Engineer: Which surface of bacterial holo-[acyl-carrier-protein] synthase does this nanobody cover?

The target sequence is MSIRGIGTDILEINRFEQVYSRWGNKFINKIFNNIEVPNLSSKKKLIENLAGKFAAKEAISKAYGTGIGSSLSFKDITIKKDRLGKPWVSMNKNNKKEKVHISISHSSNHAIAFAILESLE

The starting nanobody is QVQLQQSGGGLVQAGGSLRLSCAASGRTSSSYVYGWFRQAPGKEREFVGGIFPLLDDITYADSVRGRFTISRDDAKATVYLQMNSLKPEDTAVYYCATTYADPYPGREEVYDIWGQGTQVTVSS

Backbone model:
Amino acid sequence: MSIRGIGTDILEINRFEQVYSRWGNKFINKIFNNIEVPNLSSKKKLIENLAGKFAAKEAISKAYGTGIGSSLSFKDITIKKDRLGKPWVSMNKNNKKEKVHISISHSSNHAIAFAILESLE
Amino acid sequence: QVQLQQSGGGLVQAGGSLRLSCAASGRTSSSYVYGWFRQAPGKEREFVGGIFPLLDDITYADSVRGRFTISRDDAKATVYLQMNSLKPEDTAVYYCATTYADPYPGREEVYDIWGQGTQVTVSS
């Protein structure tokens, strides 16, 4: 068992909201799988939720060392929550020899995510 | 880290054309936006145009609209600035820059990764 990579990402929630306001679902559908988009009555809460997940996907790509592109797409990563609300990661290209851990935090103005890529061998 | 490597540029007569290239390498993301900026001697750097590749969304400054075209080659992770109908006032050092997704690509202060710059000189 060893750590193969670490990634972090921070973004301004207001900046994310402006991108959402300009392009709406065109932007959201490029980044998120349908299961990741919660049905929330508050636009502010929706934006905070999605901004955190966006930061997490960027942090994961940094942990892999690839960035988001041809080898790892946003859609390959799904951010889910367990029954206690703890976020966890499902990868489309399932590799049972590795595990991705994440943590997500918010302030009023920022979302930050941290990712660890762990080798299980 | 994303790194930007610029190429193209040079000396051209008024009315001519040039194509600038901006090749991204390292930890790229399709969520990054790219901006083209230029700085003439003694003047402030100004926005020329930008592209959000994820959404295929392109914006131009009014001074270049209709004469300049931004395009991309995803396989090469490269953004291009095709400059046509060049005028002496287009003479400047041209920079490409990139940042996180941003709805207003002309906001110079949000760009934190910059190419090295390339000189374009348009003779009359």

Analyst: It covers a mostly helical face with adjoining strand and loop residues. The target offers hydrophobic side chains there, including V19, W23, F27, I31 and F54, among charged ones such as R15, R22, K30 and E58. Numbering is sequential along each chain, with no antibody scheme. All structures and binding outcomes here are computed estimates, and none has been measured.

Engineer: What does L54W do in the binder's CDR2?

Analyst: The variant is far less likely to bind, by the model. Leucine rests against target F27, K30 and I31, whereas tryptophan leaves the nanobody without a reliable placement. Its ring is probably too bulky. The starting design remains the template, the best so far and the basis for further mutations.

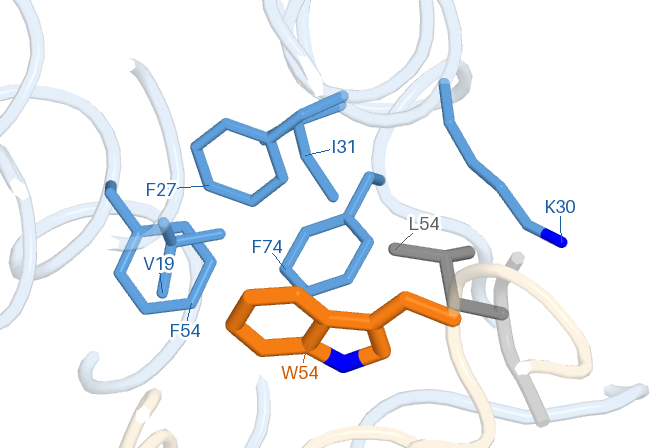
L54W near target F27, K30 and I31, with the old side chain gray, the new one orange and target residues blue. Here and below, any dashes link polar atoms that lie close in one sampled model; the discussion ignores those that don't recur across predictions.

Engineer: And S30V, in CDR1?

Analyst: It ranks higher and becomes the template. Valine keeps the main-chain hydrogen bond to target I68 and adds packing against that loop residue, a plausible source of the gain. Elsewhere, binder F52 meets target V19 and binder D56 pairs with target K30, while binder T28 loses its bond to I68 and binder S31 its packing.

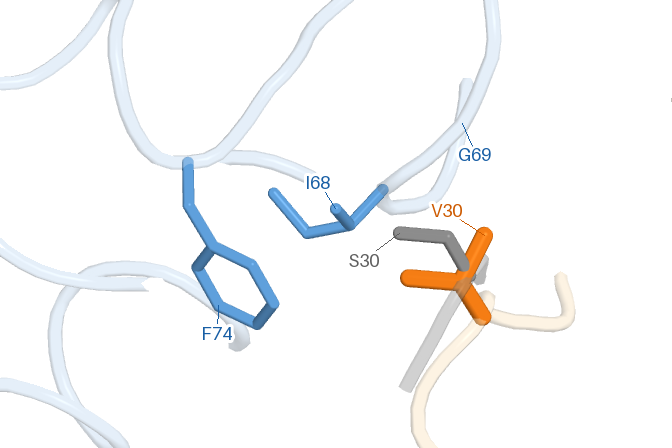
S30V beside target I68, G69 and F74.

Engineer: How does P103A fare in CDR3?

Analyst: It is predicted to bind more tightly and is carried forward. Alanine retains proline's contacts with target Q18 and V19 and the backbone hydrogen bond to R22, but stops packing against R22. Binder S31 regains target F54 and F74, while the D56 salt bridge goes. Removing the rigid ring may let the loop settle better.

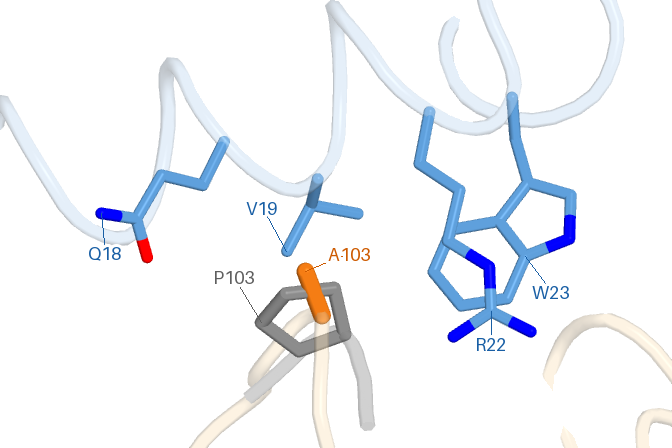
P103A with target Q18, V19, R22 and W23.

Engineer: What about R107N in the same loop?

Analyst: The modelled interaction gets weaker, so arginine stays. It hydrogen-bonds to target Q18, although it lies near the like-charged R15. Asparagine makes no lasting contact, and binder V110 also loses touch with R15. Those contacts apparently outweigh any repulsion.

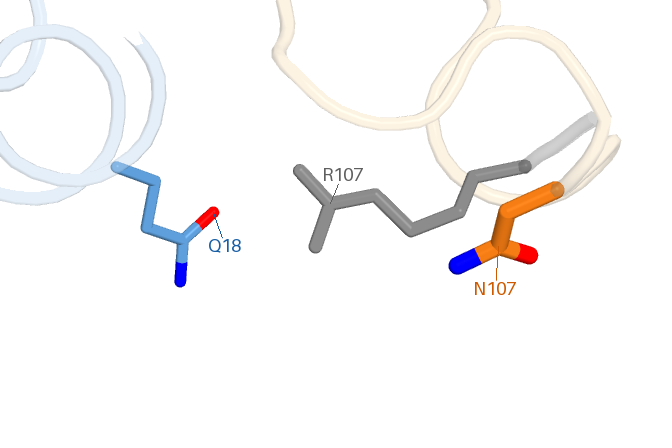
R107N next to target Q18.

Engineer: What happens with T59L in CDR2?

Analyst: It ranks far lower and is dropped. Neither side chain consistently touches the target. Binder R107 and V110 no longer sit close to target R15, but the contacts don't explain so large a fall.

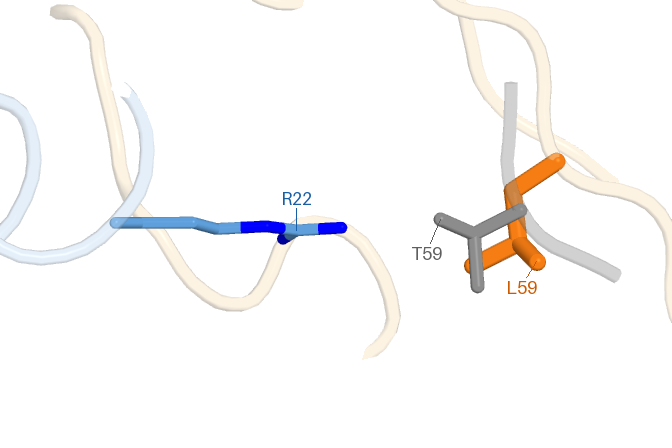
T59L shown with target R22.

Engineer: And Y100I, in CDR3?

Analyst: It ranks about level, and the template keeps tyrosine. Isoleucine preserves the backbone hydrogen bond to target R15 and packing against F54 and E58, but gives up L11 and the hydrogen bond to D9. Binder Y104 picks up target Q18. The tyrosine's extra reach seems dispensable.

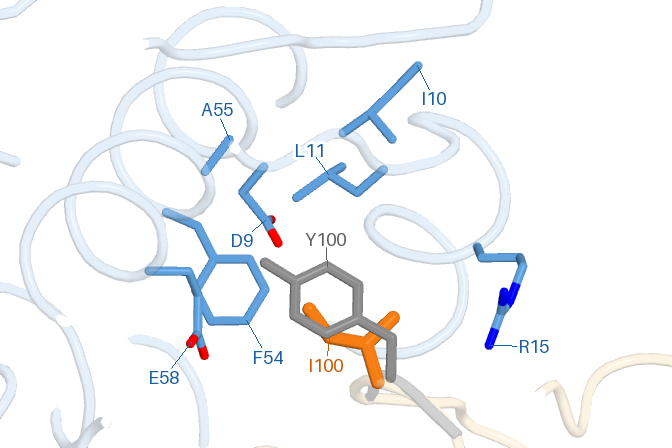
Y100I among target D9, L11, R15, F54 and E58.

Engineer: What does S31D do in CDR1?

Analyst: Predicted binding is much weaker, so serine stays. Serine donates a hydrogen bond to target E58 and lies against F54 and F74; with aspartate, no dependable complex emerges. A negative charge is probably unwelcome between a glutamate and aromatic rings.

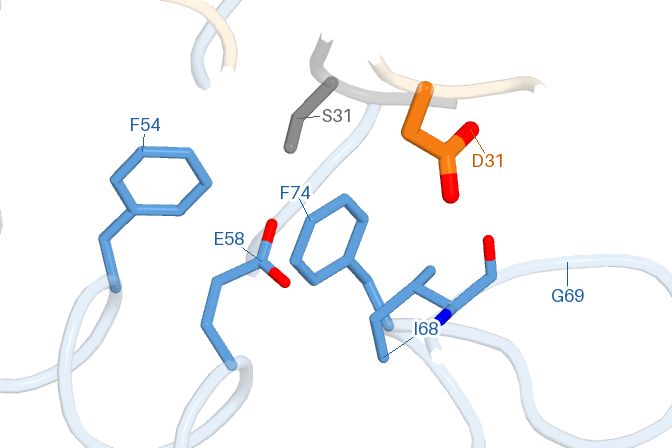
S31D laid onto the template's pose, near target F54, E58 and F74.

Engineer: How does L54W fare on the current template?

Analyst: It again ranks far lower and is discarded. Leucine now touches target F74 as well as F27, K30 and I31, and the tryptophan variant still cannot be placed with confidence. The same result in both backgrounds suggests a size limit.

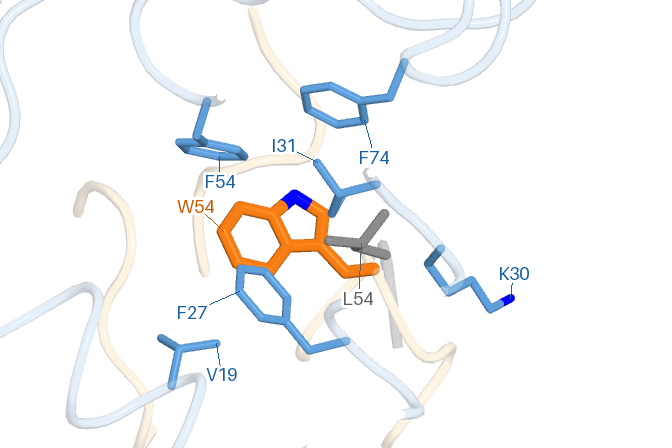
L54W with target F27, K30, I31 and F74.

Engineer: And nearby D56W?

Analyst: By the model, this variant is far less likely to bind, and the template stands. Aspartate only grazes target K30, yet tryptophan leaves the binding orientation uncertain. So slight a contact explains little, though added bulk or lost charge could matter.

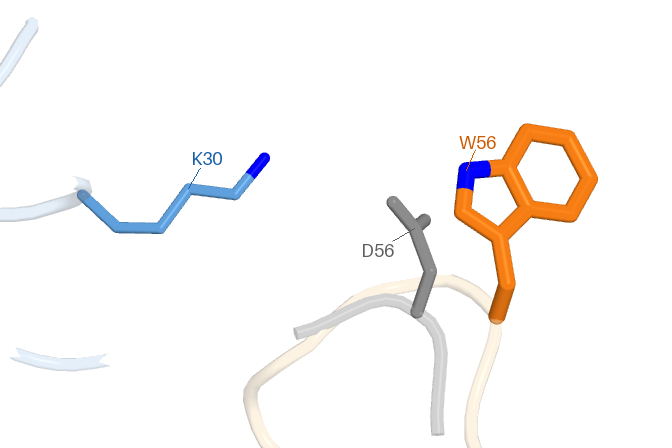
D56W laid onto the template's pose, beside target K30.

Engineer: What about L55H, between those positions?

Analyst: The modelled interaction gets much weaker, so leucine is retained. It nestles against target W23, K26 and F27, with a backbone hydrogen bond to K26. The histidine variant has no trustworthy docked arrangement, perhaps because a polar ring suits this greasy patch poorly.

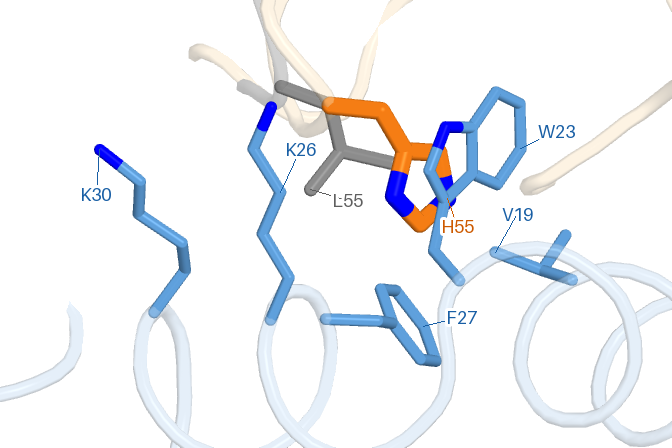
L55H laid onto the template's pose, near target W23, K26 and F27.

Engineer: What comes of A101L in CDR3?

Analyst: It is predicted to bind more tightly and becomes the template. Alanine reaches only target F54, while leucine also reaches F16, V19 and F27, probably filling spare hydrophobic space. Binder D56 regains its salt bridge and binder Y104 meets target R22, although binder S31 and L54 lose some packing.

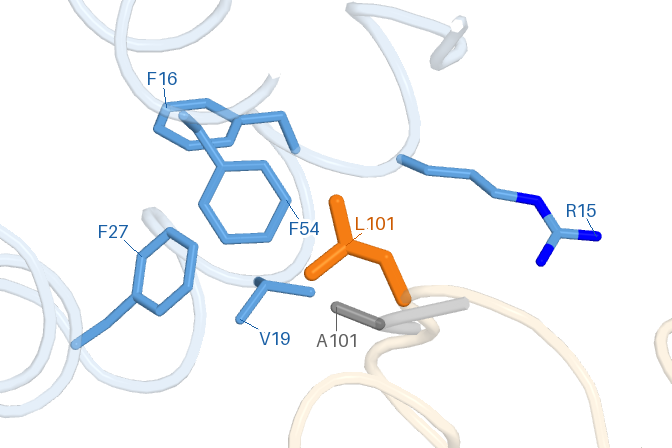
A101L among target F16, V19, F27 and F54.

Engineer: And R27K, in CDR1?

Analyst: Predicted binding is essentially unchanged, and arginine stays. Both residues lie against target K62 and hydrogen-bond to its backbone, so either long, basic side chain seems to serve.

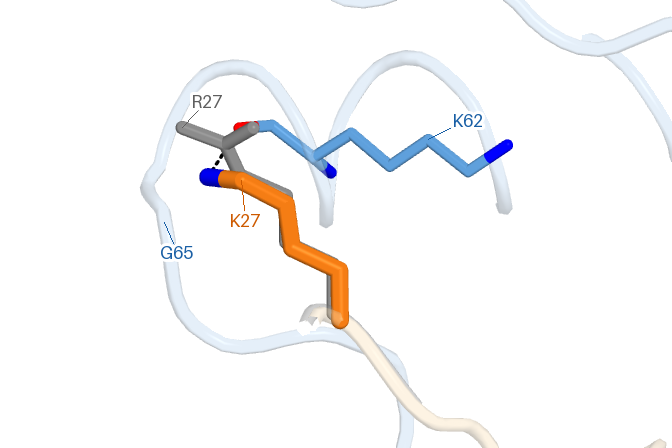
R27K beside target K62 and G65.

Engineer: How does S31P do?

Analyst: It ranks lower and is set aside. Proline packs against target F54, E58 and F74, and binder S29 gains a hydrogen bond to the backbone of target I68, but serine's bond to E58 is lost. Neither proline nor charged aspartate can donate that bond, which suggests the hydroxyl matters.

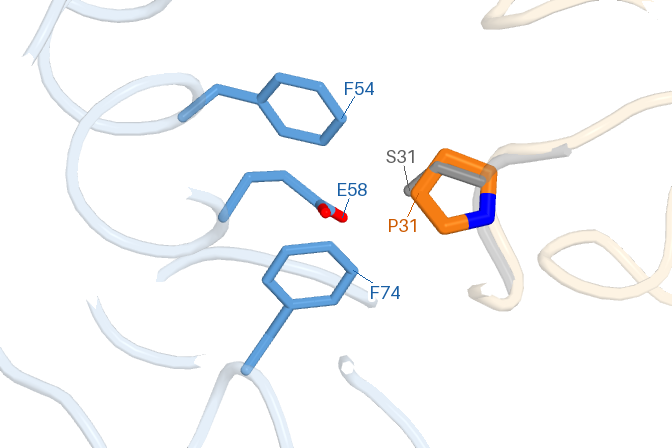
S31P with target F54, E58 and F74.

Engineer: What about T99V in CDR3?

Analyst: The modelled interaction is about as strong as before, and threonine remains. Valine has a similar shape but no hydroxyl, and it merely brushes target R15 where threonine makes a hydrogen bond. Binder Y100 loses its backbone bond to R15 too, so these bonds appear to add little on balance.

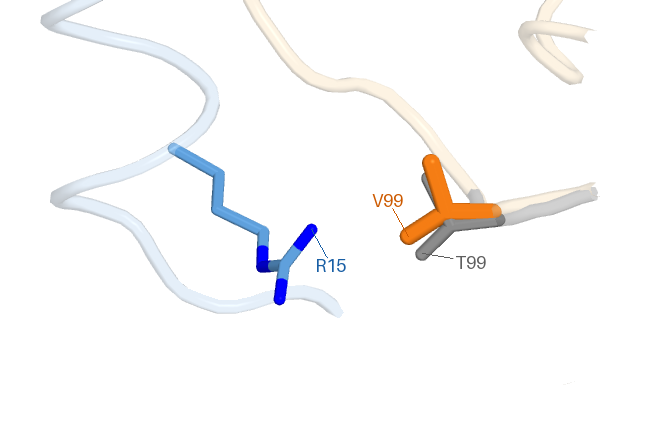
T99V next to target R15.

Engineer: And L101Q?

Analyst: It is predicted to bind far more weakly, so leucine stays. Glutamine still touches target F16 and F54 but loses V19 and F27, and binder F52 also parts from V19. Burying a polar amide among hydrophobic groups is probably costly.

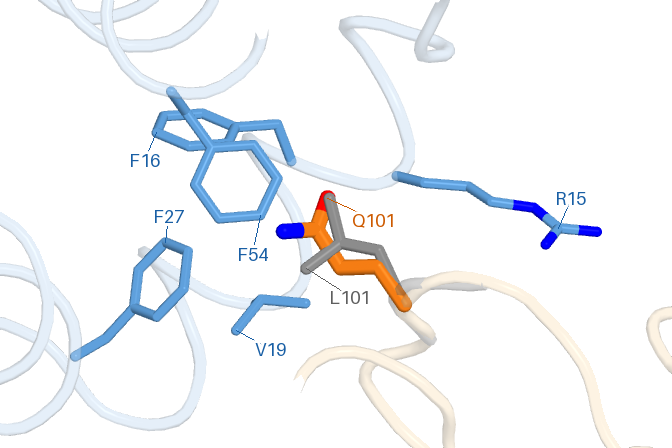
L101Q near target F16, V19, F27 and F54.

Engineer: What does L101I do?

Analyst: It ranks about the same, leaving the template as it is. Isoleucine keeps target F16 and F54 and trades V19 and F27 for L11 and a backbone hydrogen bond to R15. Since it loses the same partners as glutamine without the penalty, nonpolar bulk seems more important than the exact contacts.

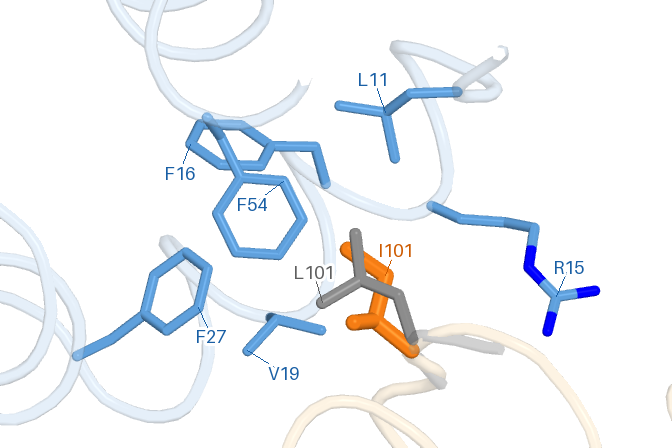
L101I among target L11, R15, F16, V19, F27 and F54.

Engineer: And Y104F, further along CDR3?

Analyst: It is about equally likely to bind, by the model, and tyrosine is kept. Tyrosine leans on target R22, while phenylalanine hardly reaches it. That contact and the hydroxyl appear to contribute little.

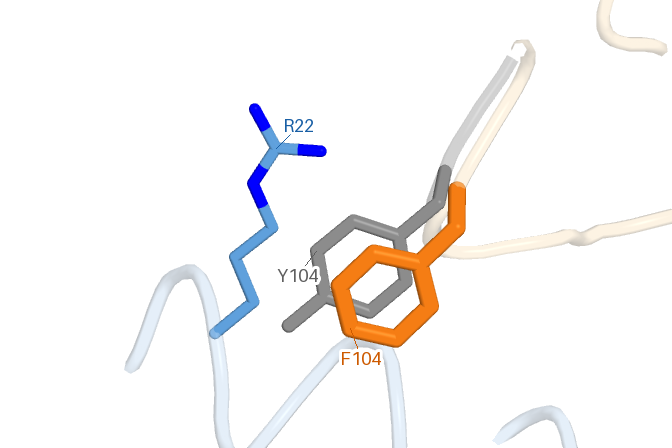
Y104F beside target R22.

Engineer: Which design is best overall?

Analyst: The template carrying S30V, P103A and A101L. It ranks far above the start, and its interface is predicted with confidence.

Its sequence is QVQLQQSGGGLVQAGGSLRLSCAASGRTSVSYVYGWFRQAPGKEREFVGGIFPLLDDITYADSVRGRFTISRDDAKATVYLQMNSLKPEDTAVYYCATTYLDAYPGREEVYDIWGQGTQVTVSS

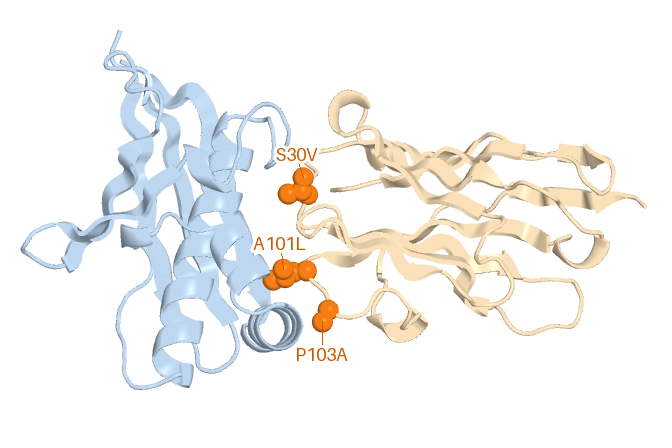
The whole final complex, with the target pale blue, the binder pale orange and the side chains changed by S30V, A101L and P103A as orange spheres.

Engineer: So what does this target want from a binder?

Analyst: The predictions favor medium-sized aliphatic side chains on its hydrophobic face. That means leucine or isoleucine at binder position 101 against target F16 and F54, and leucines at binder 54 and 55 against the patch around target F27. They also favor valine at binder 30 beside target I68, and alanine over proline at binder 103.

Among the binder's polar residues, they favor S31 as a small hydrogen-bond donor to target E58, and R107 reaching target Q18. Binder D56, D57 and D102 form salt bridges with target K30, R22 and R15 respectively, though no variant tests the latter two. There is latitude for lysine at binder 27, valine at 99, isoleucine at 100 and phenylalanine at 104.

In the binder, the predictions argue against tryptophan at 54 or 56, polar replacements at 55 or 101, aspartate or proline at 31, asparagine at 107 and, for reasons the contacts leave unclear, leucine at 59.